# Mutating a minibinder against a hibiscus termination factor family protein

The target was a mitochondrial transcription termination factor family protein (putative isoform 2) from Hibiscus syriacus, possibly a single domain of it.

Target sequence: MKRCPRLMGYNPCDILSPNINTLLDNGVAKCNIASAICSMPITFVTSPNKFKVKVEEAKEMGFDPSKRMFMVALYAMSMISKPTFKSKVEAFKNFGWTEEDVSGALHRCPKFMLVSEDKSMVMMDFLVNKMGFPSSVIVKRPQVLRGA

Starting binder: MKEEEEEEEDELLDKFFILAFKLYERNKKNPKNKKKNKKEIKELKKLLIKLFKKADVNDADEYEEIIEDIFKTDDNDEAIKKVLKLGKKLILK

The two are predicted to dock like this:
């Protein structure tokens, strides 16, 4: 019911049904869809064509549609632009992360990409340049970025 | 069994990284205010002890000497450097 204010001018079947069907067609479990509608409803507030593109992008990044993390990944991708995402990826790669490191961190905690680039890079500078850790030290625990 | 220990160690590592970073940022902003960091340094020392016990190192006598030196260090900036140095050694091991 978080969409009640927007329902005054909308038919909910016209907005939610196509995006729900896209998820079902890709093998997303009904329970994971229902959970995402309740907890991350803004993920679904987009055109069907844009939503299909996001679903395909998440699959190309290696997220499994059958897993609960798939909807978290879609949420994170819906909250930042492609240029912003690319800029953050390049910033981590400049600290020495490989493509595999970026993918691994994303699969562990997609929401780490919602942390501002400035905050992420200050933490990375501290870990690598002040403490002397290898840049990969938090690839397995990217949630550390969210705690700063 | 092993998975549960790894998750608890990961939580300790997360707390250590976050607190170490916060202390570093505070010291950078206010390098002369030494009283400001005493509480966090005490907490960082507690996390270090927990990390040491979880590491279950074979050469415990070596680490015991380092830990005693850290607890005898009165200067907060020196204590922070020693805690972070030992923490790094325990984490990278």
């Amino acid at each position: 019911m978080k969409r009640c204010p927007r329902l005054m001018g909308y038919n909910p079947c016209d907005i939610l049904s196509p995006n729900i069907n896209t998820l079902l067609d890709n093998g997303v479990a009904k329970c994971n869809i229902a959970s995402a509608i309740c907890s991350m409803p803004i993920t679904f507030v987009t055109s069907p064509n844009k939503f299909k593109v996001k679903v395909e992008e998440a699959k190309e990044m290696g997220f499994d549609p059958s897993k609960r993390m798939f909807m978290v990944a879609l949420y994170a991708m819906s909250m930042i632009s492609k240029p912003t995402f690319k800029s953050k990826v390049e910033a981590f790669k400049n600290f020495g992360w490989t493509e595999e490191d970026v993918s691994g961190a994303l699969h562990r905690c997609p929401k780490f990409m919602l942390v501002s680039e400035d905050k992420s890079m200050v933490m990375m500078d501290f870990l690598v340049n002040k403490m002397g850790f290898p840049s990969s030290v938090i690839v397995k625990r990217p949630q550390v970025l969210r705690g700063a | 069994m092993k998975e549960e220990e790894e998750e608890e160690e990961d939580e300790l590592l997360d707390k250590f990284f976050i607190l170490a970073f916060k202390l570093y940022e505070r010291n950078k902003k206010n390098p002369k205010n030494k009283k400001k960091n005493k509480k966090e340094i005490k907490e960082l020392k507690k996390l270090l002890i927990k990390l040491f016990k979880k590491a279950d190192v074979n050469d415990a006598d070596e680490y015991e000497e380092i830990i005693e030196d850290i607890f005898k260090t009165d200067d907060n900036d020196e204590a922070i450097k020693k805690v972070l140095k030992l923490g790094k050694k325990l984490i990278l091991k």

The starting design, a helical minibinder of 93 residues, could not be placed reliably on the target, so its contacts were unknown. All structures and binding changes here were computed, not measured. Each mutant was built on and compared with the best design so far, called the reference. Mutations always refer to the binder.

## 1. Lys88Leu

Lys88 lay in helix 4, with no assignable partner. Under Lys88Leu, the interface was predicted to become weaker. The mutant also lacked a reliable placement, so contacts could not explain the cost of losing the charged side chain.

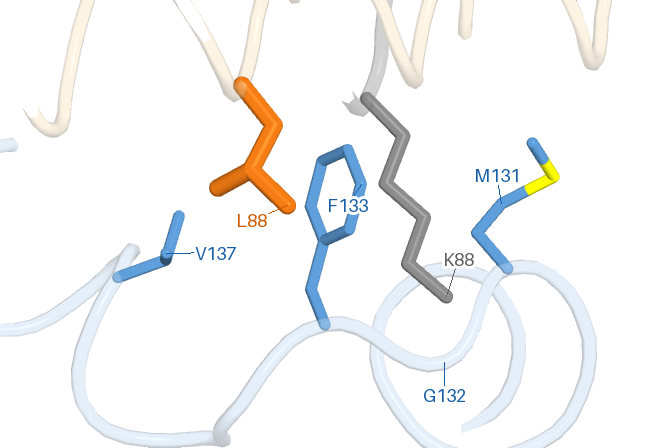
Lys88Leu with target Met131, Gly132 and Phe133, showing the old side chain in gray, the new in orange and the target's residues in blue. Only one of the repeated predictions is pictured each time, with dashes for its possible hydrogen bonds; the discussion ignores those that don't recur across predictions.

## 2. Ile18Phe

Ile18 sat in helix 1, its partners unknown. Ile18Phe yielded a binder expected to grip the target less firmly than the reference. Its position stayed uncertain, though the ring may have been too bulky.

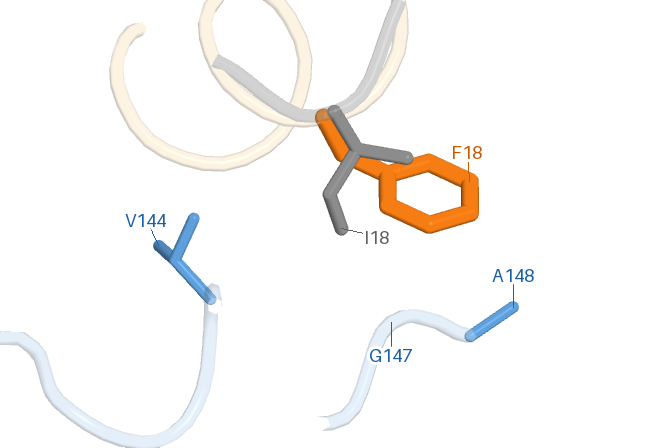
Ile18Phe with target Val144, Gly147 and Ala148.

## 3. Ile18Tyr, Tyr24Ser, Glu25Ser

These mutations changed three helix 1 residues without established contacts. For the binder carrying them, predicted association was disfavored relative to the reference. No clear binding mode emerged. Another ring at 18, a lost ring at 24 or serine's poor helix propensity could each have contributed.

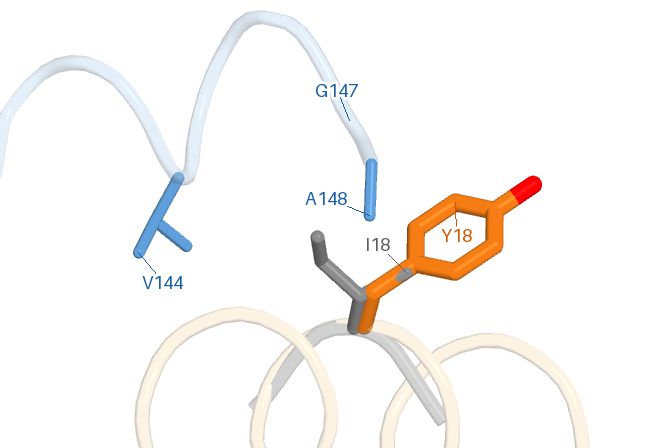
Ile18Tyr with target Val144, Gly147 and Ala148.

## 4. Ile18Arg

Here Ile18, still without known partners, became long and positively charged. The Ile18Arg form was predicted to grip the target less tightly, and it too could not be placed. Together with the phenylalanine result, this suggested a preference for a compact nonpolar side chain.

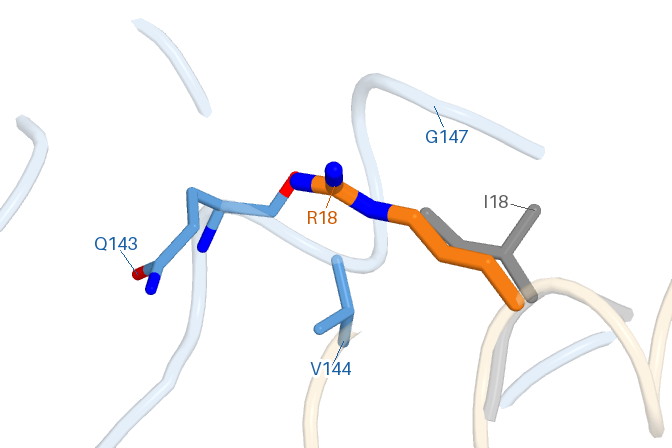
Ile18Arg with target Gln143, Val144 and Gly147.

## 5. Lys22Ser

Lys22, also in helix 1, had no defined contacts. The computed effect of Lys22Ser on binding was about neutral. Placement remained unresolved, and the lysine, apparently dispensable, stayed in the reference.

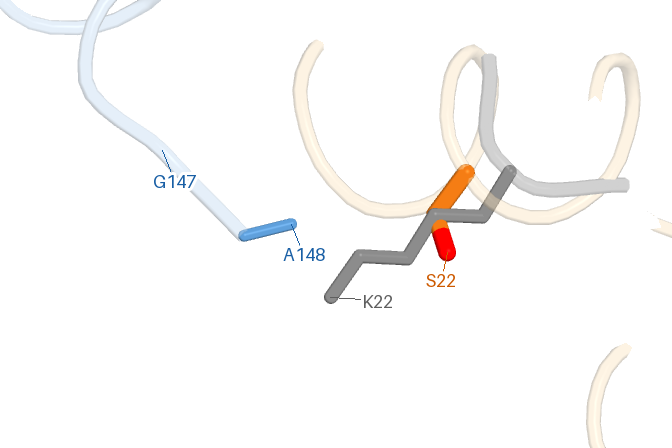
Lys22Ser with target Gly147 and Ala148.

## 6. Asp14Tyr

Asp14 was a helix 1 acid with unknown partners. Under Asp14Tyr, the modelled interface became weaker. The short carboxylate may have mattered, but the mutant gave no dependable geometry to test that idea.

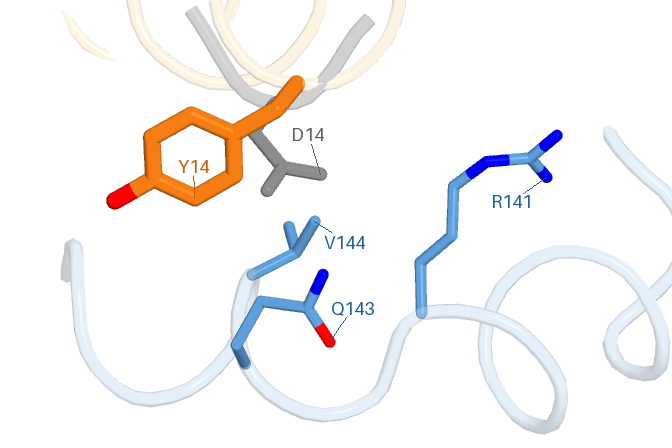
Asp14Tyr with target Arg141, Gln143 and Val144.

## 7. Phe17His

Phe17 lay one helical turn further along, likewise without assigned contacts. Phe17His yielded a binder predicted to hold the target less firmly. Its orientation was still unsettled, but the more polar ring may have suited this position poorly.

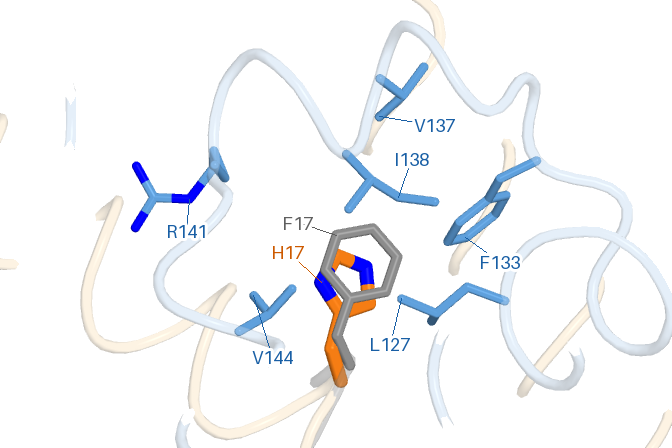
Phe17His with target Leu127, Phe133, Val137 and Val144.

## 8. Phe17Leu, Val83Ile, Leu84Arg

This mutant changed Phe17 in helix 1 and Val83 and Leu84 in helix 4, none with known partners. For the binder carrying all three, computed association was favored over the reference, and they were carried forward.

The binder now had a credible position on the target. Leu17 rested against target Val144, Arg84 lay along target Phe126 and Met131, and Ile83 made no persistent contact. Leucine may have fitted where a ring could not, and arginine's long stem can cover nonpolar groups while its charge stays exposed. No mutation could be credited alone.

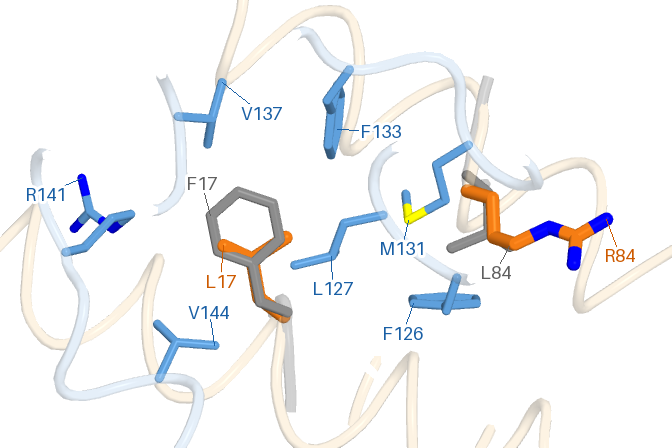
Phe17Leu and Leu84Arg with target Phe126, Leu127, Met131, Phe133 and Val144.

## 9. Leu13Val

Leu13, in helix 1, leaned against target Arg141. The Leu13Val form was predicted to grip the target far more tightly and became the reference.

Val13 kept that contact, while binder Lys88 gained a hydrogen bond to the backbone of target Gly132. The shorter side chain may have let both helices seat better, although the local contacts did not explain so large a gain.

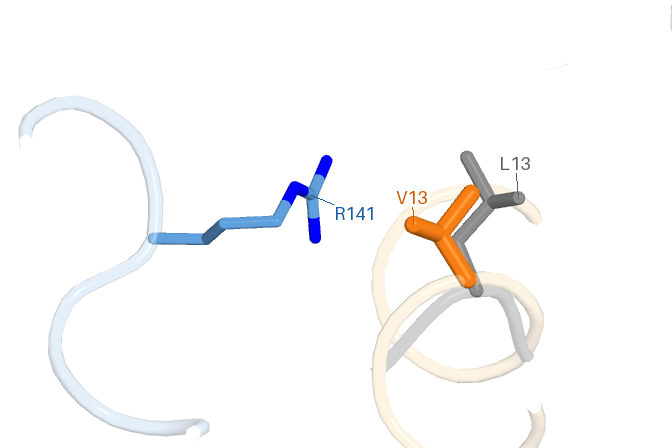
Leu13Val with target Arg141.

## 10. Glu25Leu

Glu25 only grazed target Val122. The predicted effect of Glu25Leu on binding was roughly neutral, and the reference was kept.

Leu25 reached Val122 no better, suggesting a peripheral position. Elsewhere, binder Leu92 gained contact with target Pro134, while binder Leu17 lost target Leu127, Met131 and Val144. These shifts did not obviously account for the even result.

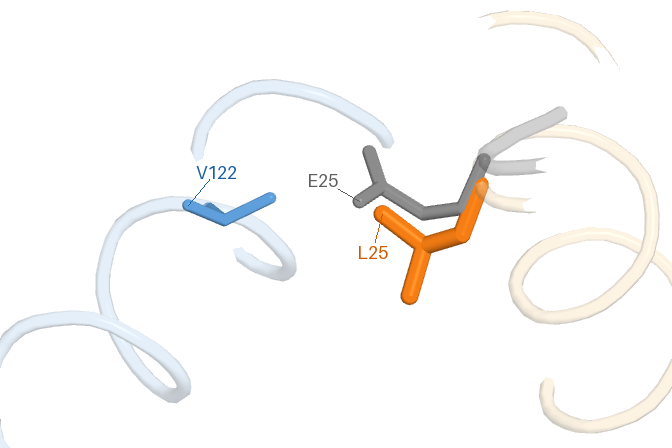
Glu25Leu with target Val122.

## 11. Lys29Ser, Ile91Val, Leu92Asn

Lys29, in helix 1, had no lasting target contact, whereas Ile91 and Leu92, in helix 4, both pressed against target Phe133. Under the three mutations, the interface was predicted to become much weaker.

Ser29 remained uninvolved and Val91 still met Phe133, but Asn92 did not. Binder Lys88 lost its Gly132 hydrogen bond and its Phe133 contact, and binder Leu17 lost target Met131. Thinner nonpolar cover over Phe133 plausibly loosened helix 4, though the mutations were not tested separately.

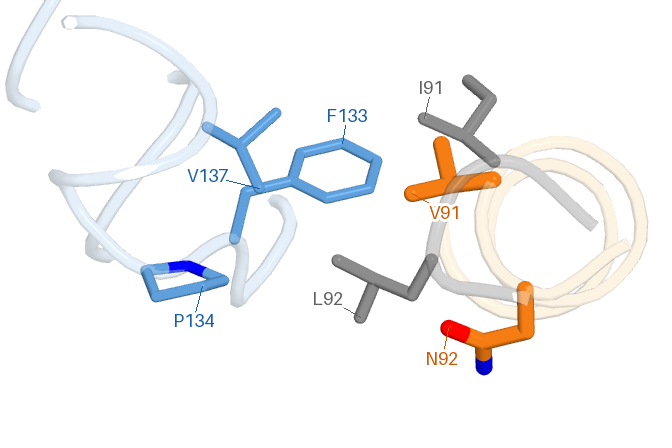
Ile91Val and Leu92Asn with target Phe133, Pro134 and Val137.

## 12. Asp10Arg, Phe16Ile, Ile18Tyr

In helix 1, Asp10 formed a salt bridge with target Arg141, Phe16 brushed target Met131, and Ile18 lay against target Val144 and Gly147. The three mutations yielded a binder expected to grip far less firmly.

The binder could no longer be placed reliably. Arg10 may have repelled Arg141, and Tyr18 may have crowded the surface at Gly147, consistent with the earlier losses for large residues at 18. Each mutation's share remained unknown.

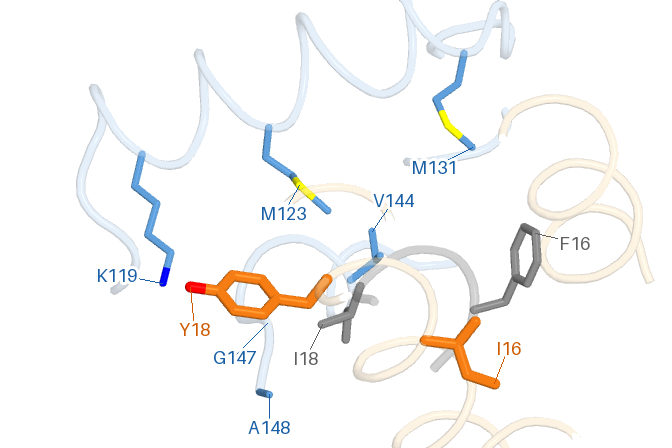
Ile18Tyr and Phe16Ile with target Met131, Val144, Gly147 and Ala148.

## 13. Lys88Leu

In the current reference, Lys88 hydrogen-bonded to the backbone of target Met131 and Gly132 and lay across Gly132 and Phe133. For the binder carrying Lys88Leu, modelled association was disfavored relative to the reference.

Leu88 kept the packing, and binder Leu92 gained target Pro134, but the hydrogen bonds vanished. Lysine's amine can donate to backbone carbonyls and leucine's side chain cannot, which probably explained this loss and perhaps that of the first mutant.

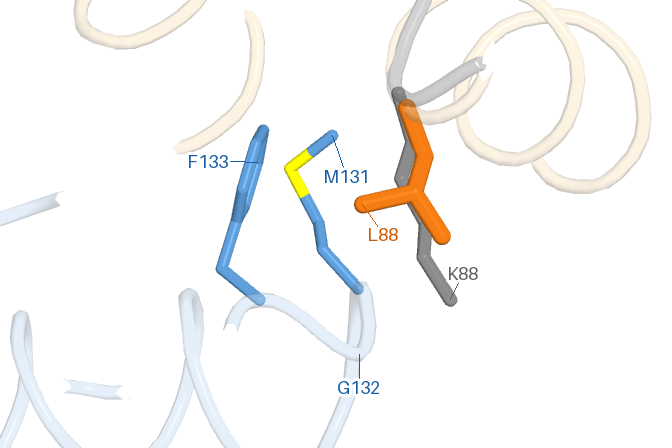
Lys88Leu with target Met131, Gly132 and Phe133.

## 14. Leu17Lys

Leu17 nestled among target Leu127, Met131, Phe133 and Val144. The Leu17Lys form was predicted to grip the target much less tightly.

Lys17 kept these neighbors except Met131. Binder Glu7 gained a salt bridge to target Arg141, which binder Asp10 and Asp14 also leaned on. However, Val13 lost Arg141, and Asp14 lost its hydrogen bond and packing with target Gln143. Burying a charge in this nonpolar pocket was the likely cost, consistent with histidine's poor showing here.

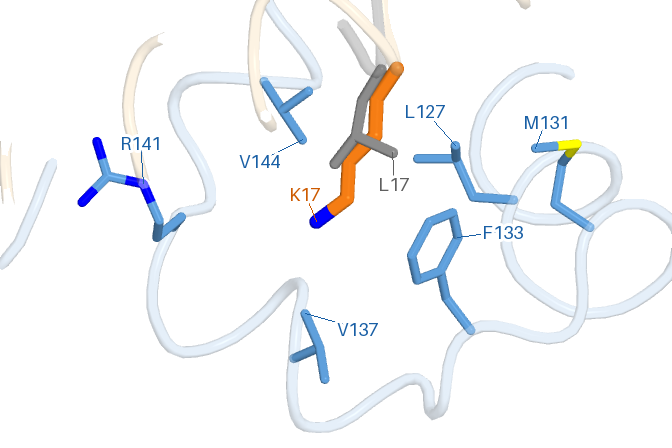
Leu17Lys with target Leu127, Met131, Phe133 and Val144.

## 15. Ile80Phe

Ile80, in helix 4, made no consistent contact with the target. The computed effect of Ile80Phe on binding was positive, and the mutant became the reference.

Phe80 did not engage the target either, so contacts did not explain the gain. The ring may have steadied the binder's own fold.

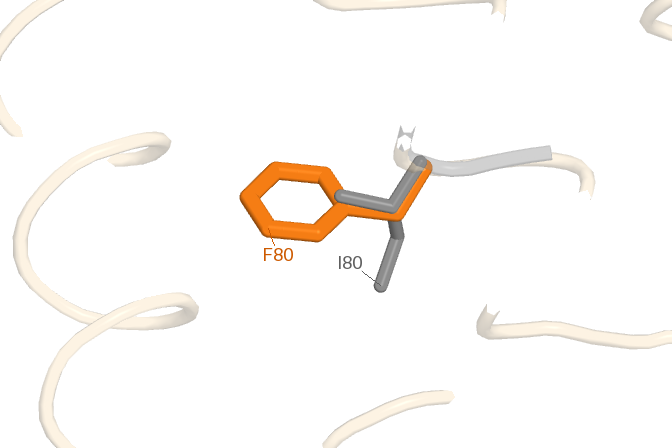
Ile80Phe, with no target residue close enough to be drawn.

## The best design and what the target wants

The best design carried Leu13Val, Phe17Leu, Ile80Phe, Val83Ile and Leu84Arg. It was predicted to bind far better than the start, through a confidently modelled interface on helices 1 and 4.

Final binder: MKEEEEEEEDELVDKFLILAFKLYERNKKNPKNKKKNKKEIKELKKLLIKLFKKADVNDADEYEEIIEDIFKTDDNDEAFKKIRKLGKKLILK

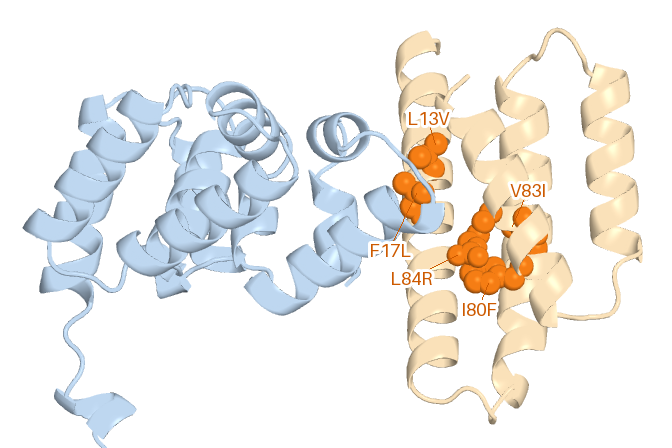
The final complex, with the target in pale blue, the binder in pale orange and side chains that differ from the start as orange spheres.

The predictions favored a nonpolar center on helix 1, with leucine at 17 in the pocket of target Leu127, Met131, Phe133 and Val144, and compact isoleucine at 18 against target Val144 and Gly147. Binder Ala20, Phe21 and Tyr24 covered target Phe126, although none was tested alone.

At the polar edge, the favored design had acids at 10 and 14 pairing with target Arg141, and Asp14 also hydrogen-bonding to target Gln143. Between them, valine was strongly preferred to leucine at 13.

On helix 4, the predictions favored lysine at 88 for the backbone of target Met131 and Gly132. The best design also had large aliphatic residues at 91 and 92 over target Phe133, and Arg84 across target Phe126 and Met131. Phenylalanine at 80 helped without touching the target, while the changes tried at 22 and 25 mattered little.

The predictions argued against polar or charged residues at 17, bulky ones at 18, tyrosine at 14 and leucine at 88. Less certainly, since the evidence came from combined mutations, they disfavored a positive charge at 10 and smaller or polar side chains at 91 and 92.